Mutations in a minibinder against an acyl-CoA transferase

The target is an acyl-CoA transferase from Pseudomonadota.

Target sequence: MTTPRETILAALHARLSALPATALRGEVLPERVPAEGLLILRDGEPGEPEVTLSPLRYHYQHRAEIEAVVQGADRDAAFDTLTASIGAALSADRTLGGLCDWVKAEAPRPVDLPIDGAASLKAAVIPVVLHYSTSAVDVPT

Starting binder sequence: SGRNERTLRRMQRQIDEIRENDPVARRFARALRQFLAEVRRIFRILAERRDELSNAERMALEAALRETQFKFRLVLQLFRQR

The two are predicted to dock like this:
């Protein structure tokens, strides 16, 4: 039996996997950044629901995160292309095929690395908010 | 918590695998130790001061925690590529 949370996260991961970049979920960072770029979906947590009655529904603003990494001489352009592709994919299907009420990516948050030689790498965290409701409370882990 | 302790131990093991035989390796290890110290500090705040935190403050600390762990993994990857 699959929870709504898992169904929605799997659908999000599937949409990211359709992009040219390598899309992982919950995995550790591989030893090499793939030439096409790397996305890692972090499931996050549903958070505290808002409850409505008649009927009883639990409404979540579930915050997940996408870790995005590119590497190489053209990293600024590659990063721009990668983030644009994420935005386009989510805009094309804001309900993930009707599985959620609304998905929204927030602006990328750049990551600064305090190490010489990090110049070849560009990375950011992209928050993704999934709006959905359930008839049963989701159990936080 | 048990999960927090597993995270700290994993990060420490990854640092311990770095042979600090040269100045470059030492600089990487130092950066990784700084990130580990930051993760430990955030874990302590969330464990000891949760009642003093607003929801917004707690969410910001949790985001900083995840971002610091991401930075740790990126620096470790750069070290392994050299």

All structures are predicted, and each effect comes from comparing modelled interfaces rather than from measurement.

Round 1. Q77S, in the binder's third helix, leaves computed binding about where it starts. The glutamine lies against L29 and E31 in a target loop, whereas serine gives up that packing and makes a hydrogen bond to the backbone of target E31. The trade appears to be even, and the starting sequence remains the working design.

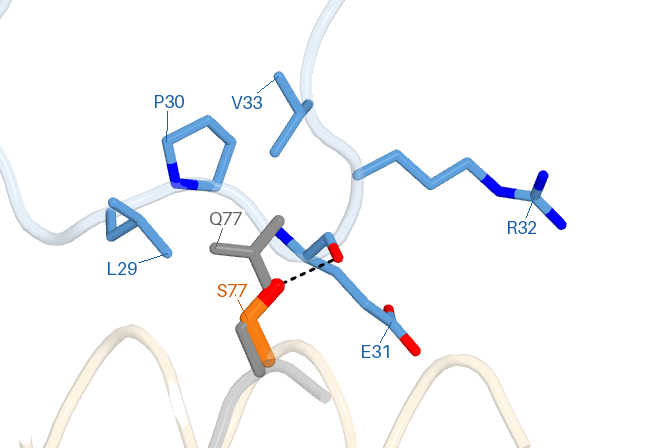
Q77S beside target L29 and E31, with the old side chain gray, the new one orange and target residues blue. Dashes in these pictures mark polar contacts in a single prediction; the text counts only contacts that most of the models share.

Round 2. F28N+M59W is predicted to diminish binding. In the second helix, asparagine still touches target I115, as phenylalanine does, while in the third, tryptophan rests on target R63, which methionine only grazes. Elsewhere, binder L74 loses target L121 and binder V75 loses target L113. This loosened hydrophobic packing may be the cost, but it cannot be assigned to either mutation, and both are dropped.

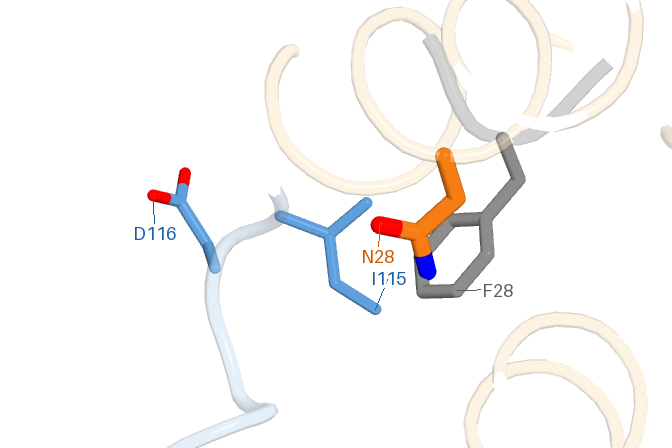
F28N with target I115 and D116.

Round 3. With Q77Y, the modelled interface improves. Tyrosine retains the glutamine's contacts with target L29 and E31 and extends to R32, V33, Q71 and L121. It also forms hydrogen bonds to the target's V33 backbone and to Q71. A broad ring tipped with a hydroxyl seems well suited to a site that offers both nonpolar surface and polar partners. Q77Y enters the working design.

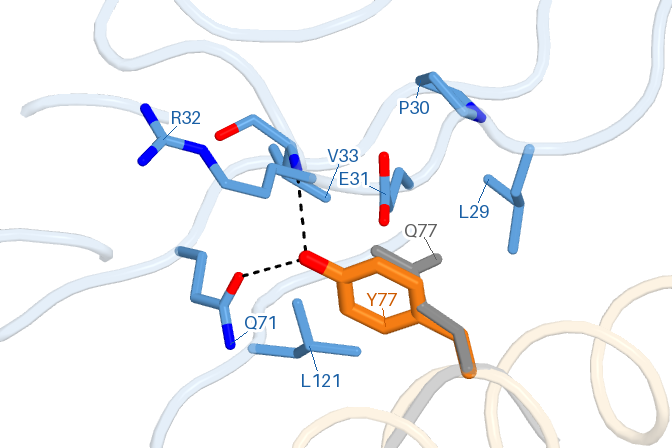
Q77Y among target L29, E31, R32, V33, Q71 and L121.

Round 4. M59D makes little difference to computed binding. Methionine only brushes target R63, and aspartate finds no lasting partner, although its charge complements that of arginine. There is apparently little to lose at this position, and the working design keeps M59.

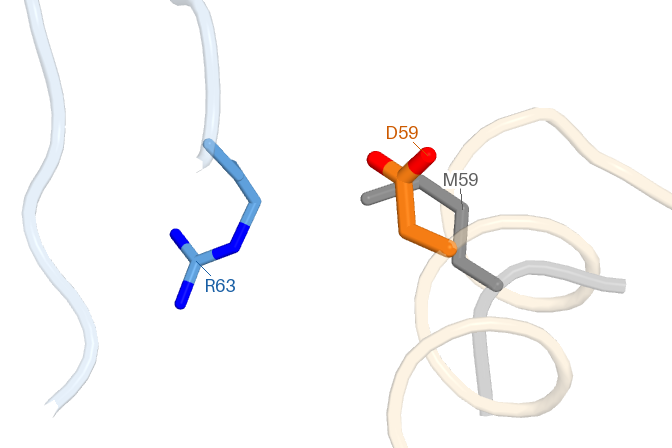
M59D with target R63.

Round 5. M59V+E67D is expected to neither help nor hurt. Valine loses the methionine's faint contact with target R63. At binder position 67, aspartate preserves the glutamate's salt bridge to target R109, though it sits near the like charge of target E65. Either acid seems able to serve here, and neither mutation is carried forward.

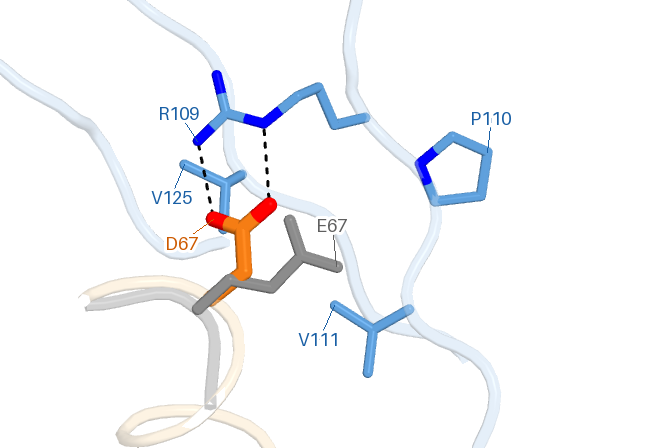
The binder's E67D near target R109, V111 and V125.

Round 6. F28H+V75I is predicted to boost binding. The immediate partners are unchanged: histidine takes over the contact with target I115, and isoleucine, like valine, meets target L113 and I115. Further away, binder R27 gains a salt bridge to target D116, and binder N55 settles against target E48. The larger isoleucine may fill the hydrophobic patch more fully, but the effects of the two mutations cannot be separated. Both join the working design.

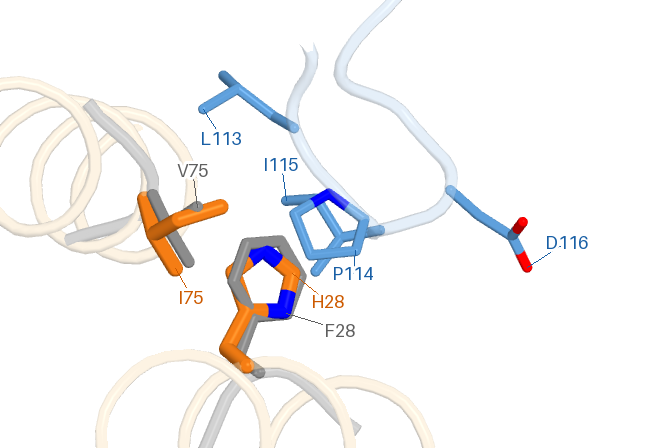
V75I and F28H along target L113, P114, I115 and D116.

Round 7. With A31Y+F70K, computed binding goes down sharply, and the binder can no longer be placed reliably on the target. In the working design, A31 just reaches target P114 and I115, while F70 covers target E67, V69, V111, A123 and V125. Lysine would bring a charge onto that largely nonpolar patch, and tyrosine may be too bulky for the alanine's place. Either could be responsible, and both are discarded.

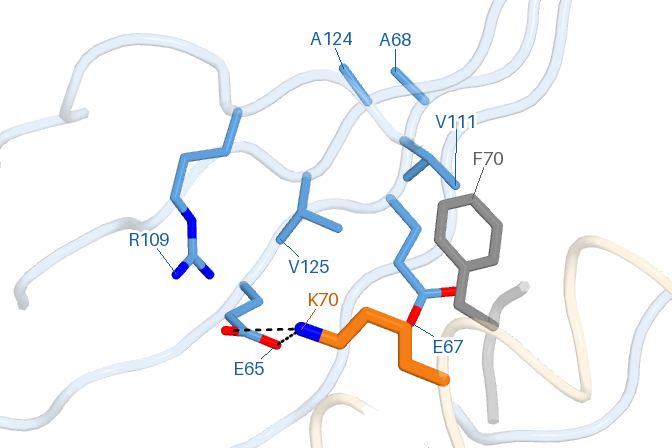
F70K with target E65, E67, V111 and V125.

Round 8. The Y77S variant is expected to be a much weaker binder. Serine offers a hydrogen bond to the backbone of target E31, but forfeits the ring's broad packing and its hydrogen bonds to target V33 and Q71. Binder N55, M59 and L78 also lose contacts. Serine is a fair substitute for glutamine in round 1, so the penalty here probably reflects how much tyrosine adds. Y77 stays.

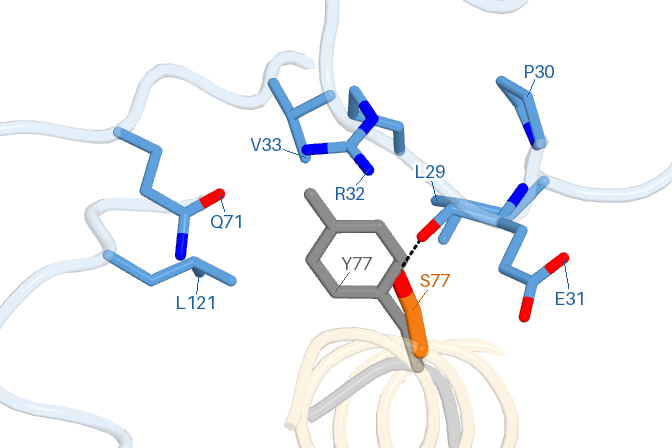
Y77S beside target E31, R32, V33, Q71 and L121.

Round 9. Y77E causes the modelled interface to deteriorate severely. Glutamate lies along target L29, E31 and R32, but lacks the tyrosine's contacts with V33, Q71 and L121, including the hydrogen bonds. Outlying contacts made by binder R27, N55 and M59 disappear too. Glutamine, serine and glutamate all fall short of tyrosine, which suggests that polarity without the ring's reach is insufficient. The mutation is dropped.

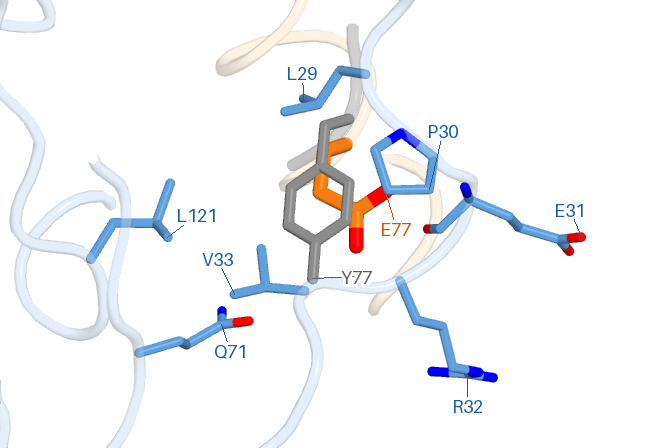
Y77E with target L29, E31, R32, V33 and Q71.

Round 10. A31I is expected to hurt binding. Isoleucine presses against target P114 and I115, which alanine scarcely reaches, so the contacts alone do not explain the result. One possibility is that a branched side chain crowds this target loop or sits less comfortably in the binder's helix. The working design retains A31.

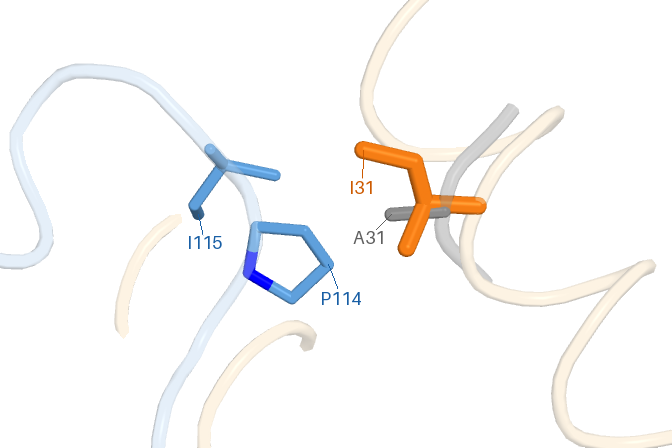
A31I next to target P114 and I115.

Round 11. F70R is predicted to diminish binding greatly. Arginine forms salt bridges with target E65 and E67 and still touches V111 and V125, but loses the phenylalanine's contacts with V69 and A123. Binder L74 and Y77 gain contacts, while R27, N55 and M59 lose some. The new charge pairs apparently cannot replace an aromatic ring on this mostly hydrophobic surface, a reading consistent with round 7. F70 is kept.

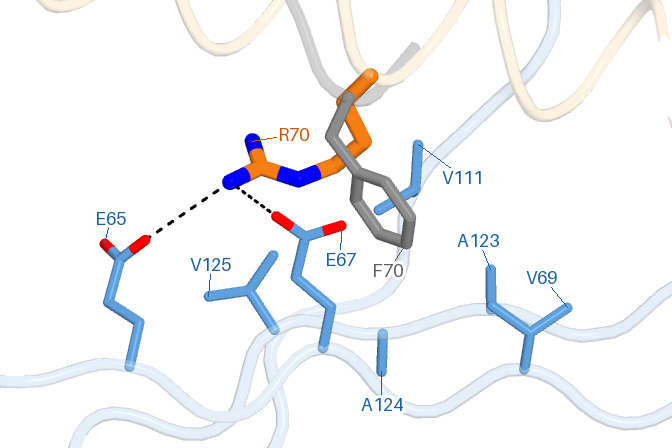
F70R among target E65, E67, V69, V111, A123 and V125.

Round 12. For E67V+Q81H, computed binding goes down. Valine removes the salt bridge to target R109 and makes only glancing contact with target V125. Histidine exchanges the glutamine's hydrogen bond to target Q71 for packing and a backbone hydrogen bond at target E31. Binder R27 and M59 lose contacts as well. The loss of either original polar interaction could matter, and the pair is set aside.

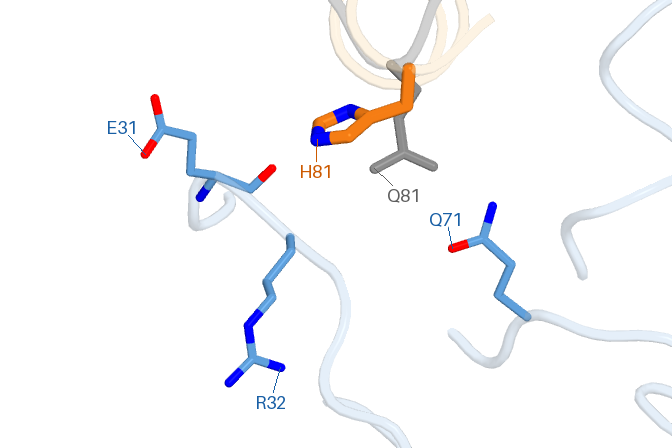
Q81H with target E31, R32 and Q71.

Round 13. K71M+L78A is expected to give a far weaker binder. Methionine keeps the lysine's contacts with target V111 and L113. Alanine, however, reaches only target A118, where leucine also spans I115 and L121, and outlying contacts from binder R27, N55 and M59 are lost. The missing leucine bulk is the likelier cause, although neither mutation is tested alone. Neither is retained.

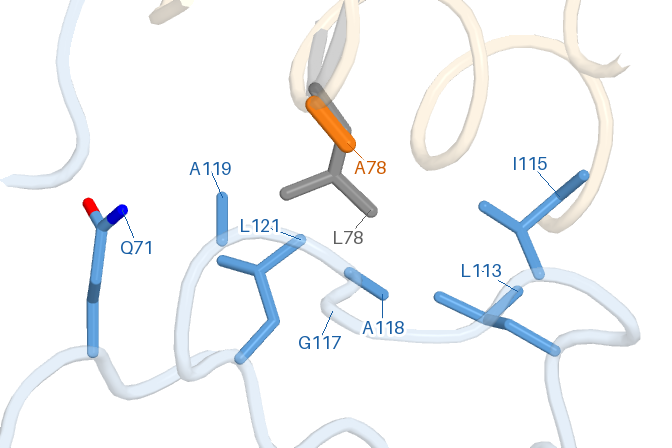
L78A near target I115, A118 and L121.

Round 14. With E62G, computed binding goes up. The binder's glutamate lies close to target E45, placing two negative charges together, whereas glycine hardly contacts that residue. Nearby, binder N55 gains a hydrogen bond to the backbone of target E48, binder R58 forms a salt bridge with the same residue, and binder R66 packs against target E65. Relief of repulsion probably lets this stretch of helix settle onto the acidic surface, despite glycine's usual cost to helix stability. E62G is added to the working design.

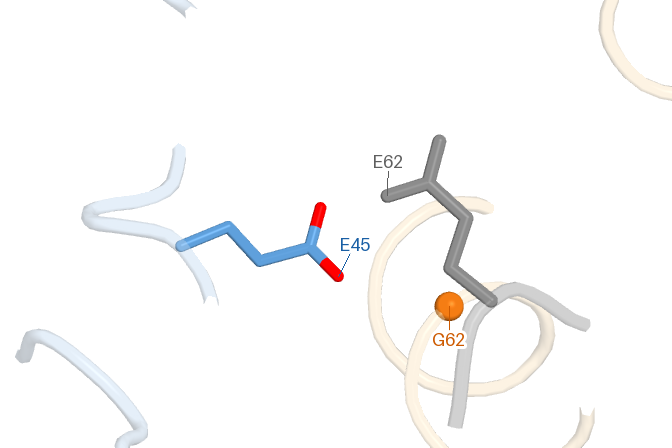
E62G beside target E45.

Round 15. R58K leaves predicted binding essentially unchanged. Lysine makes the same salt bridge to target E48 as arginine, suggesting that this contact needs a positive charge more than a particular shape. The working design continues with R58.

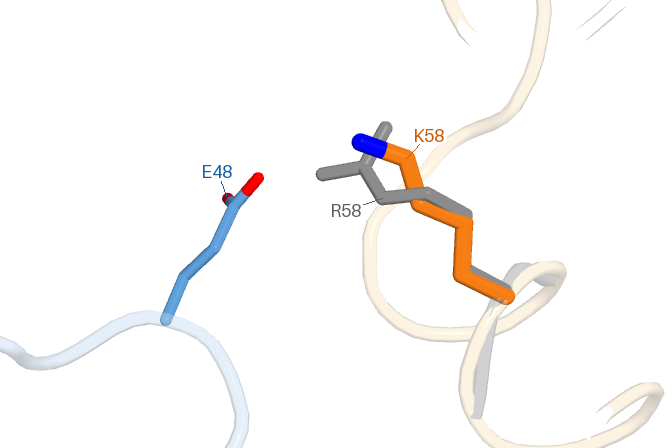
R58K with target E48.

Round 16. The modelled interface deteriorates with R66E. Arginine lies against target G44 and E65 and forms salt bridges with E45 and E65. Glutamate loses all of these and puts a negative charge near target E67, while binder M59 loses contact with target E45. Reversing the charge likely turns attraction into repulsion, and the mutation is rejected.

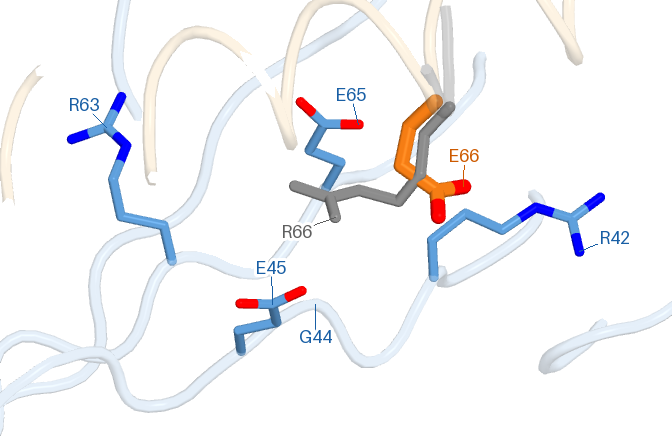
R66E near target G44, E45 and E65.

Round 17. R66H is expected to hurt binding. Histidine touches target E65 and makes a hydrogen bond to it, but lacks the arginine's salt bridges, and binder N55 and R58 lose their hold on target E48. Since histidine is shorter and mostly uncharged, this round and the previous one suggest that the site favors a long, positive side chain. R66 remains.

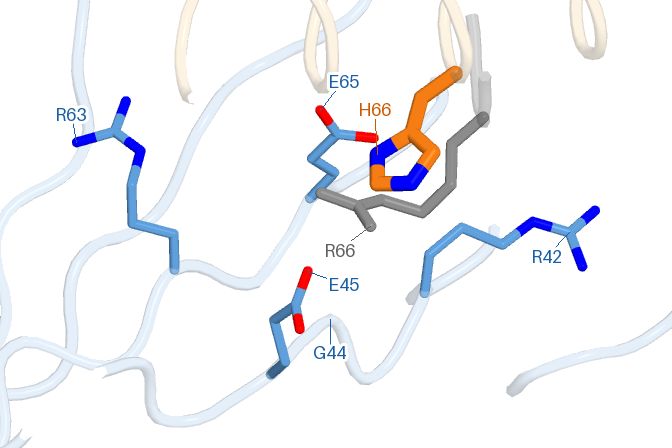
R66H with target G44, E45 and E65.

Round 18. R58L+L74A sends computed binding steeply down. Leucine at position 58 loses the salt bridge to target E48 and finds no stable replacement. Binder L74 nestles among target L29, V69, L113, L121 and A123, of which alanine reaches only L113. Binder N55 and R73 also lose contacts. A cavity in the hydrophobic center is a plausible cause, but the broken charge pair may contribute. Both mutations are dropped.

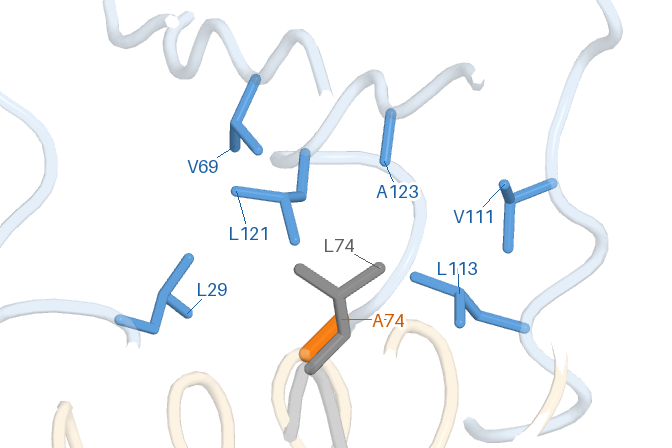
L74A among target L29, V69, L113, L121 and A123.

Round 19. R73K+L74R is predicted to diminish binding drastically, leaving no dependable model of how the binder sits. In the working design, R73 rests on target V28 and L29 and forms a salt bridge with target E67, despite the nearby positive charge of target R42. Lysine preserves the charge at position 73, whereas arginine at 74 would push a charge into the leucine's nonpolar pocket. The latter seems more disruptive, though the pair cannot establish this. Neither is kept.

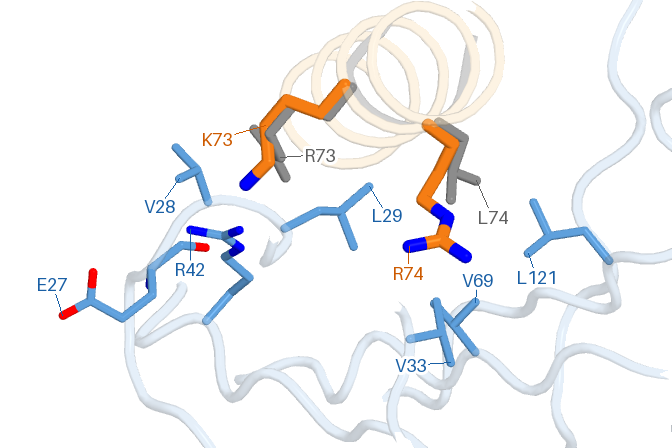
L74R and R73K, laid onto the working design's pose, with target V28, L29, R42, V69 and L121.

The best design of the series carries F28H+E62G+V75I+Q77Y. It is expected to be a much stronger binder than the starting design, and its interface is predicted with confidence.

Final binder sequence: SGRNERTLRRMQRQIDEIRENDPVARRHARALRQFLAEVRRIFRILAERRDELSNAERMALGAALRETQFKFRLILYLFRQR

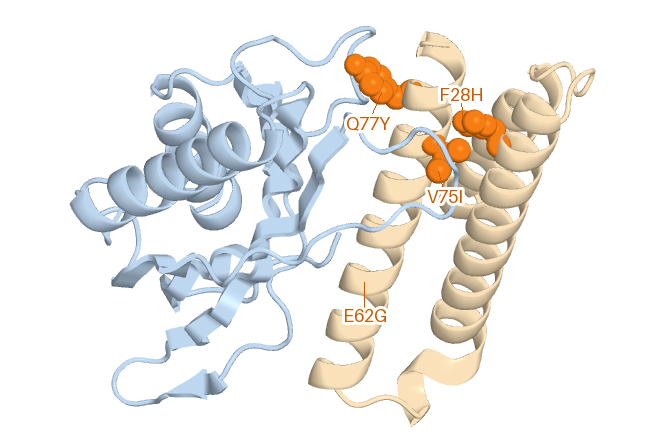
The whole final complex, with the target pale blue, the binder pale orange and the side chains that differ from the start shown as orange spheres.

The predictions favor a binder whose third helix lays large nonpolar side chains across the target's strands and adjoining loops. Binder F70 covers the patch around target V69, V111, A123 and V125, while binder L74, I75 and L78 continue the packing over target L113, I115 and L121. The case for F70 rests on a single mutation, whereas support for the other three comes from paired changes. Beside this core, position 77 favors tyrosine, which combines ring packing with hydrogen bonds to target V33 and Q71.

Around the core, the models favor complementary charge: arginine at binder position 66 for target E45 and E65, arginine or lysine at 58 for target E48, and removal of the acid at 62. The best design also keeps an acid at 67 facing target R109, R73 paired with target E67, and Q81 bonded to target Q71, although their separate contributions are unresolved. On the second helix, H28 and F35 touch target I115 and P114 respectively, and alanine is preferred to isoleucine at 31. The changes to avoid, on these predictions, are charging or shrinking the hydrophobic core, replacing Y77 with a smaller polar residue, adding bulk at position 31, and placing glutamate at 62 or 66 opposite the target's acidic surface.